# Mutating a minibinder against a Lachnospiraceae phage tail protein

A methionine on a loop, directly beside a tryptophan and an aspartate, marks the binding site on this target, a phage tail protein from Lachnospiraceae. Hydrophobic, threonine and acidic side chains make up most of the surrounding surface.

Target sequence, possibly a single domain: MGGYYWTTKEGDMWDLIAWKVYGDESRTDLLMGAQENAIFLTTTIFLDGVKIWCPYFDAEDPDTEEELPPWRDVE

Starting binder, a helical protein of 82 residues: SLMHAMLLSEFRKHLSEYKNGQMSAYEFRRVARIDARAFAILNPDIPEFKEFRKAFKKASDKELLKLAEDFLPFIEKVVANN

Predicted complex (target, then binder):
Amino acid sequence: MGGYYWTTKEGDMWDLIAWKVYGDESRTDLLMGAQENAIFLTTTIFLDGVKIWCPYFDAEDPDTEEELPPWRDVE
Amino acid sequence: SLMHAMLLSEFRKHLSEYKNGQMSAYEFRRVARIDARAFAILNPDIPEFKEFRKAFKKASDKELLKLAEDFLPFIEKVVANN
């Protein structure tokens, strides 16, 4: 449940925020799925100054399943 | 639900912008994938939203409109049932 609040700039989108925060757009679901961000779920393009909760992620997070290596599927 | 209706309204707006040339294929692909992710979060028991998200990533620019026009009636049905 750990994390930190991150402040948007005008024009940010969920995928860009994931890239800025985690260095990885595949982590977009981690942001969008956080209960703290539920009120922003219908926002596509952000204005400046929105506080987004950015959970710390780890290997056990079940929400992250895309971008598996081509030679390895989920077993 | 109101969140379902708002998401559908957002997707319709973005699709219209793409059709009208107000949004590039690059921008629309990003938006469509975000919309599919939002629907997946609201409907965790409907696996097709994850499949659409993946399909939007893989679709060529030529395939993008057809895919969006397949997605639209699917989300309309889901919204009507929620």
């Amino acid at each position: 449940m750990g994390g930190y609040y991150w402040t948007t700039k005008e024009g940010d989108m969920w995928d860009l925020i994931a890239w800025k925060v985690y260095g990885d757009e595949s982590r977009t679901d981690l942001l969008m799925g956080a209960q703290e961000n539920a009120i922003f779920l219908t926002t596509t393009i952000f204005l400046d100054g929105v506080k987004i909760w950015c959970p710390y992620f780890d290997a056990e997070d079940p929400d992250t399943e895309e971008e598996l290596p081509p030679w390895r599927d989920v077993e | 639900s109101l969140m379902h209706a708002m998401l559908l309204s957002e997707f319709r707006k973005h699709l219209s912008e793409y059709k009208n040339g107000q949004m590039s294929a690059y921008e629309f692909r990003r938006v469509a994938r975000i919309d599919a992710r939002a629907f997946a979060i609201l409907n965790p028991d409907i696996p097709e939203f994850k499949e659409f998200r993946k399909a939007f990533k893989k679709a060529s620019d030529k395939e993008l409109l057809k895919l969006a026009e397949d997605f639209l009636p699917f989300i309309e049905k889901v919204v009507a049932n929620n």

None of these binders has been made or tested, so every structure and outcome is computed. Mutations are always in the binder, and each design is built on and compared with the best design so far.

## Arg30Gln

Binder Arg30, on helix 2, lies against target Met13 and forms a salt bridge with target Asp15. What happens with a neutral amide here?

Result: The mutation is predicted to be severely damaging. Gln30 still touches target Met13, but the salt bridge is gone, which suggests that the charge matters.

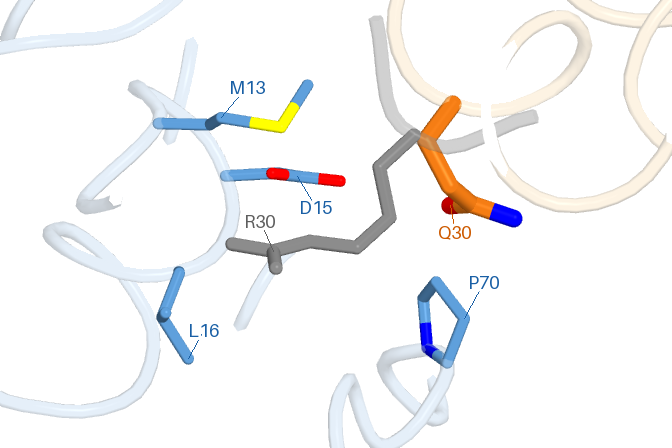
Arg30Gln near target Met13 and Asp15, with the old side chain gray, the new one orange and target residues blue. In every panel, a dashed line is a polar contact in that particular model; only those that persist from model to model count as bonds in the text.

## Leu7Lys + Arg30Gln + Arg53Asn

Leu7 on binder helix 1 touches target Thr42, Arg30 pairs with target Asp15, and Arg53 on helix 3 pairs with target Asp29 and Glu66. How does replacing all three fare?

Result: This design is expected to be a much weaker binder. Lys7 hydrogen-bonds to target Thr44 and the Thr42 backbone, Gln30 hydrogen-bonds to target Asp15, and Asn53 has no lasting partner. The new bonds apparently cannot replace the Arg30 salt bridge, though the mutations' effects are entangled.

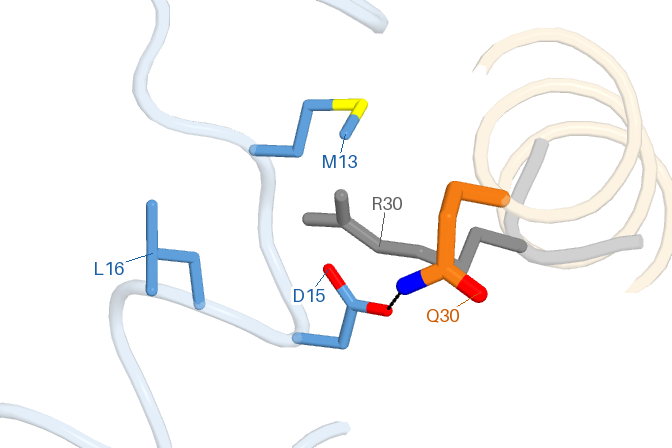
Arg30Gln with target Met13, Asp15 and Leu16.

## Ile34Gln + Arg37Tyr + Ala38Val

Along binder helix 2, Ile34 rests on target Met13 and Trp14, and Ala38 on target Leu41. Arg37 touches target Thr28 and Met32 and pairs with target Asp29. What follows from rewriting this stretch?

Result: The predicted effect is strongly negative, and the binder cannot be placed reliably. Lost hydrophobic packing, lost charge and added bulk could each contribute.

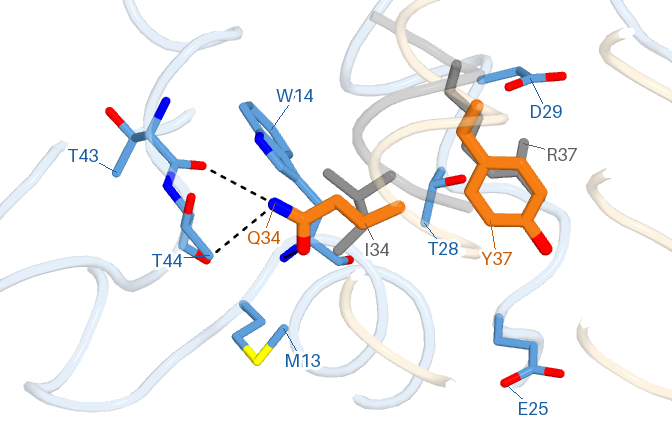
Ile34Gln + Arg37Tyr with target Met13, Trp14, Thr28 and Asp29.

## Ala38Val + Lys50Ile + Lys57His

Binder Ala38 meets target Leu41. On helix 3, Lys50 has no stable contact and Lys57 grazes target Glu67. What do a branched residue at 38 and two fewer lysines bring?

Result: The combination is predicted to be very damaging. The binder shifts, and His57 reaches target Val74 and Glu75. Val38 still touches target Leu41, but binder Ile41 and Leu42 lose it, perhaps because valine props the helix away.

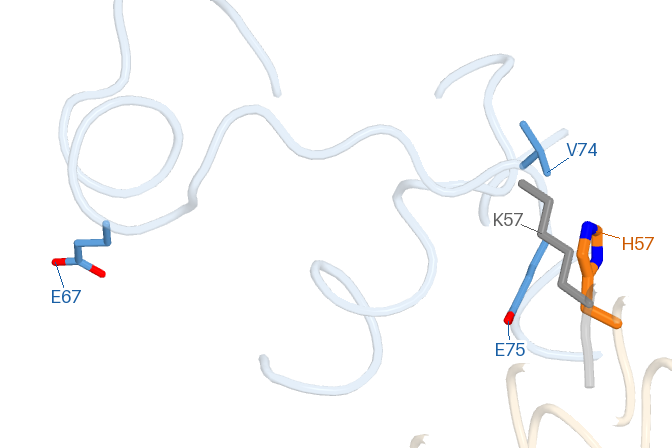
Lys57His with target Glu67, Val74 and Glu75.

## Arg30Leu

Binder Arg30 offers its carbon chain to target Met13 and its charge to target Asp15. How does a purely hydrophobic side chain compare?

Result: A much weaker binder is expected. Like glutamine, leucine keeps the contact with target Met13 and loses the salt bridge, again pointing to a need for positive charge.

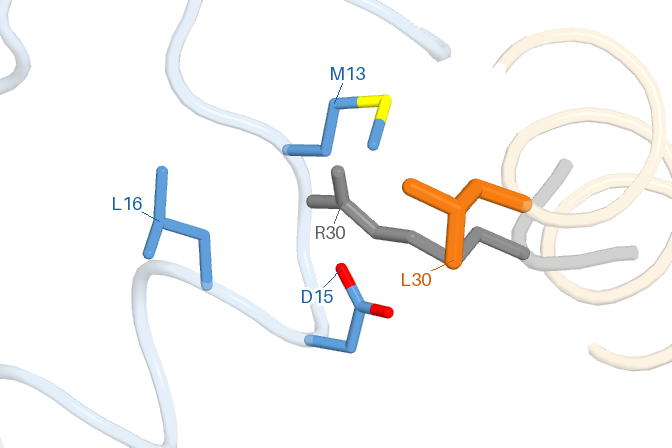
Arg30Leu beside target Met13, Asp15 and Leu16.

## Glu10Ser + Arg53Lys + Asp70Lys

Binder Glu10 brushes target Thr42 and Thr44, Arg53 pairs with target Asp29 and Glu66, and Asp70 on helix 4 has no regular partner. What do these changes in charge and length do?

Result: They are predicted to be tolerated, with no clear gain, and are not kept. Ser10 skims target Thr44, and Lys53 pairs only with target Asp29, so its link to target Glu66 looks dispensable.

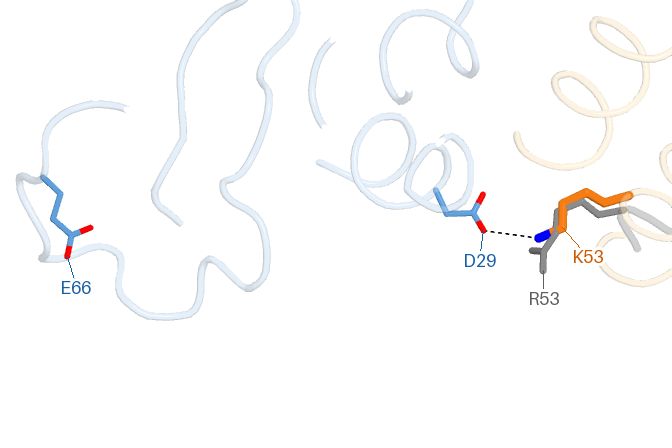
Arg53Lys with target Asp29 and Glu66.

## Ala38Thr + Ile41Leu + Leu42Tyr

Binder Ala38, Ile41 and Leu42 gather around target Leu41, and Ile41 also touches target Met32. How does the site respond to reshaping this cluster?

Result: The predicted effect is large and negative, with no dependable binding geometry. Threonine and tyrosine add bulk and hydroxyl groups, which may suit this hydrophobic patch poorly.

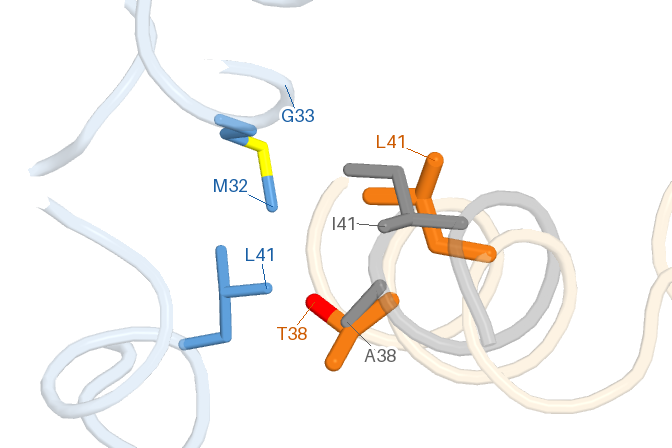
Ala38Thr + Ile41Leu with target Met32, Gly33 and Leu41.

## Leu7Asn

Binder Leu7 leans on target Thr42. What does a polar side chain of similar size do?

Result: The design is expected to be a weaker binder. Asn7 still meets target Thr42, but binder Ala38 loses target Leu41. Leucine may help seat the neighboring hydrophobic cluster.

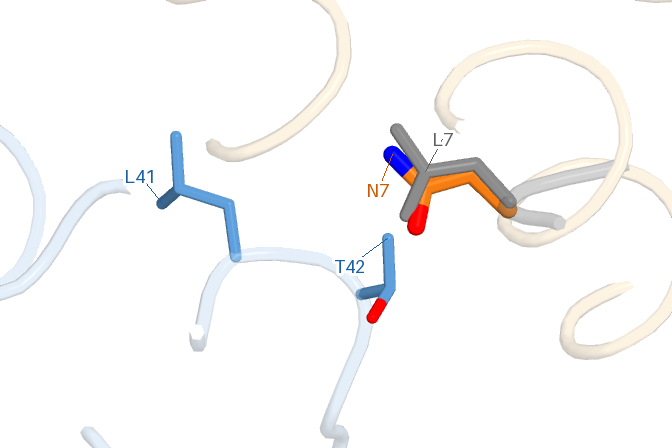
Leu7Asn next to target Leu41 and Thr42.

## Val31Asp + Arg53Tyr + Lys57Arg

Binder Val31 sits against target Met13 and Thr44, Arg53 pairs with target Asp29 and Glu66, and Lys57 just reaches target Glu67. What comes of redistributing charge here?

Result: These mutations are predicted to be highly damaging and leave the binder's position uncertain. Burying aspartate against methionine is a plausible cost, though it is not examined alone.

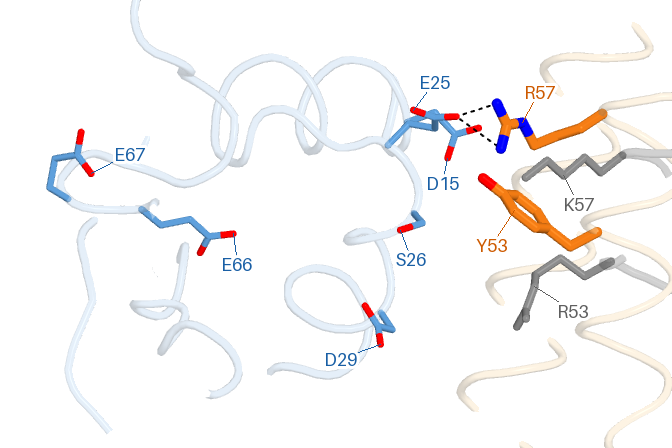
Arg53Tyr + Lys57Arg with target Asp29, Glu66 and Glu67.

## Glu10Asp + Ala38Ser + Lys50Arg

Binder Glu10 lightly contacts target Thr42 and Thr44, Ala38 faces target Leu41, and Lys50 lacks a consistent partner. How do three conservative mutations fare?

Result: The expected outcome is a far weaker binder, with no trustworthy model of the complex. Serine may be too polar beside target Leu41, but there are no reliable contacts to confirm this.

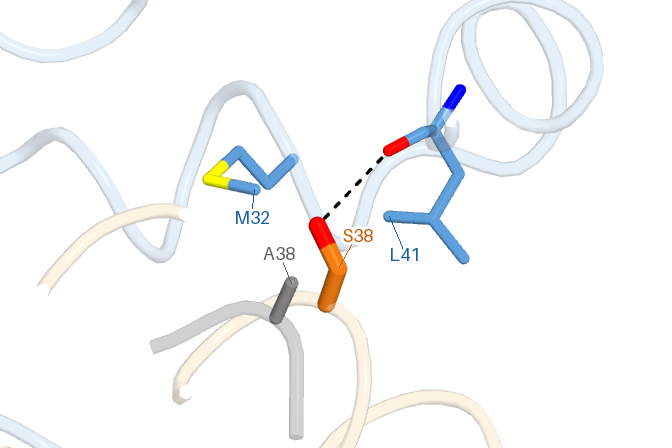
Ala38Ser with target Met32 and Leu41.

## Arg30Glu + Arg37Met + Lys50Glu

Binder Arg30 and Arg37 pair with target Asp15 and Asp29 respectively, while Lys50 is unpaired with the target. What if all three give up their positive charge?

Result: A strongly negative effect is predicted, and no clear binding arrangement emerges. Neither salt bridge is chemically possible now, and the acidic site probably repels the glutamates.

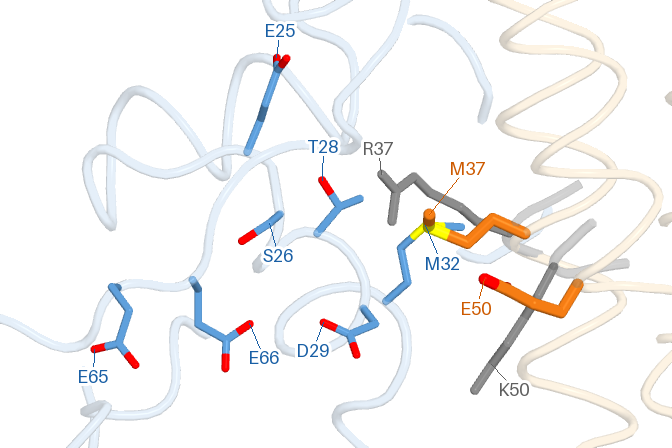
Arg37Met + Lys50Glu with target Thr28, Asp29, Met32, Glu65 and Glu66.

## Lys57Met

Binder Lys57 makes only glancing contact with target Glu67. Does its charge matter?

Result: Methionine is predicted to be tolerated, without benefit, and is not kept. It settles against target Glu67 while binder Leu42 loses target Leu41. The charge appears unnecessary.

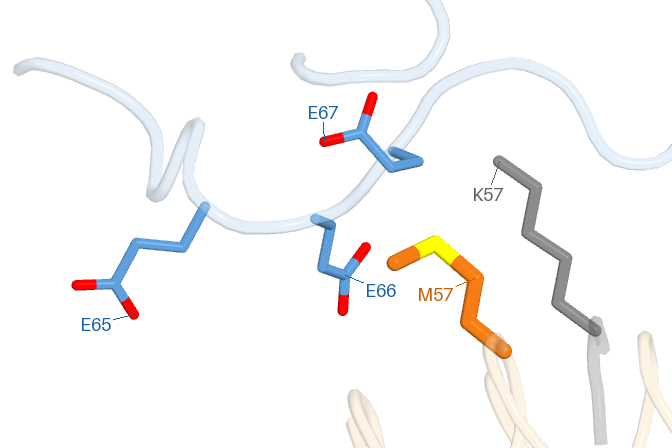
Lys57Met near target Glu65, Glu66 and Glu67.

## Met6Tyr + Arg53Tyr + Pro73Ala

Binder Met6 touches target Thr42, Arg53 pairs with target Asp29 and Glu66, and Pro73 on helix 4 makes no sustained contact. What do two aromatic rings and an alanine change?

Result: The set is predicted to be damaging. Tyr6 stays on target Thr42, Tyr53 loses the salt bridges, and binder Arg37 gains a hydrogen bond to target Thr28. These contacts single out no cause.

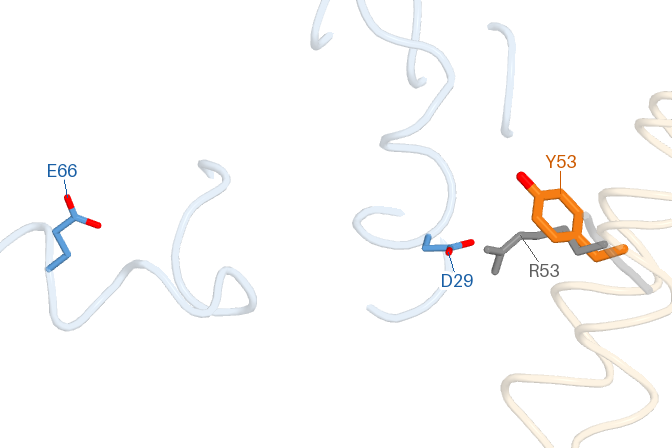
Arg53Tyr with target Asp29 and Glu66.

## Arg53Val

In the starting sequence, still the best design so far, Arg53 forms salt bridges with target Asp29 and Glu66. What does a short hydrophobic residue do there?

Result: The mutation is predicted to be highly advantageous and is carried forward. Val53 makes no persistent target contact, so the contacts do not explain the gain. The salt bridges at this position are evidently not required.

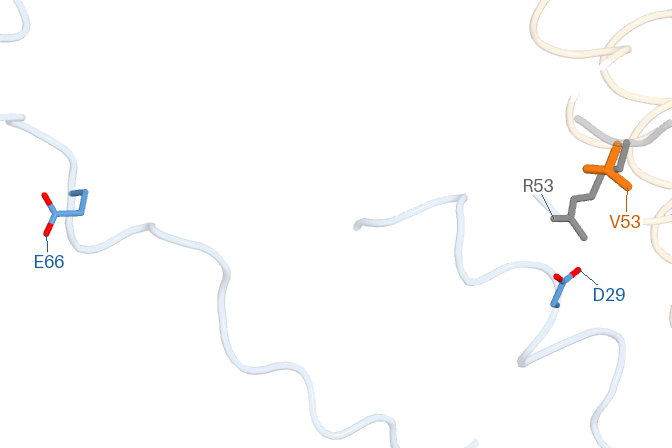
Arg53Val with target Asp29 and Glu66.

## Glu17Gln + Glu27Met + Phe71Tyr

In the Val53 binder, Glu17, Glu27 and Phe71, on helices 1, 2 and 4, have no stable target contacts. What happens when they change together?

Result: A stronger binder is expected, and this becomes the best design so far. Met27 now lies against target Met13. The binder shifts, its His14 leaving target Thr44 and its Ile41 leaving target Gly33. Added packing and less negative charge may both help, but no single mutation can be credited.

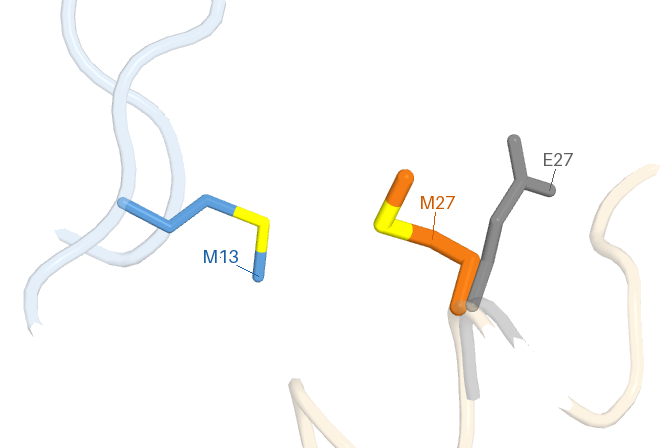
Glu27Met beside target Met13, with the old binder overlaid on the new pose.

## Ile34Leu + Arg37Lys + Lys54Arg

Binder Ile34 touches target Met13 and Trp14, Arg37 engages target Thr28, Asp29 and Met32, and Lys54 grazes target Glu66. How do chemically similar replacements compare?

Result: The predicted effect is about neutral, and the mutations are not kept. Leu34 adds contacts with target Asp15 and Thr44. Lys37 retains target Met32 and the Asp29 salt bridge but loses target Thr28, and Arg54 has no lasting partner. Preserving side-chain character seems sufficient here.

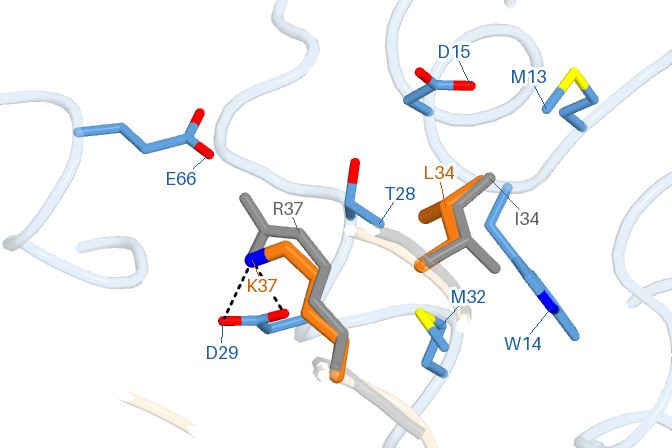
Ile34Leu + Arg37Lys with target Met13, Trp14, Asp15, Asp29 and Met32.

## The final design

The overall best carries Glu17Gln + Glu27Met + Arg53Val + Phe71Tyr and is expected to be a much stronger binder than the starting design.

Final sequence: SLMHAMLLSEFRKHLSQYKNGQMSAYMFRRVARIDARAFAILNPDIPEFKEFVKAFKKASDKELLKLAEDYLPFIEKVVANN

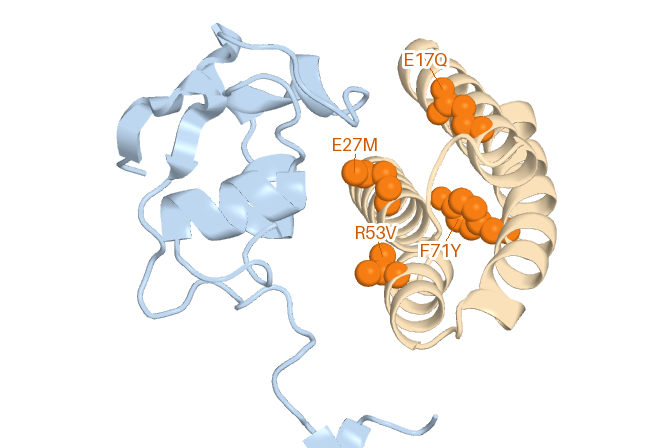
The final complex, with the target pale blue, the binder pale orange and the mutated side chains as orange spheres.

## What this target wants

The predictions favor an interface carried by binder helix 2, with positive charges facing the target's aspartates: arginine at 30 for Asp15, and arginine or possibly lysine at 37 for Asp29. Hydrophobic binder residues at 27, 31 and 34 cover target Met13, Trp14 and Thr44. Binder Ala38, Ile41 and Leu42 surround target Leu41, while Met3, Met6 and Leu7 on helix 1 cover target Thr42.

The predictions argue against neutralizing binder position 30 or making position 7 polar. They also suggest leaving alanine at 38 and keeping acid away from 31, although those changes appear only in combinations. At 53 they favor valine over a salt-bridging arginine, so a modelled salt bridge is not always worth keeping.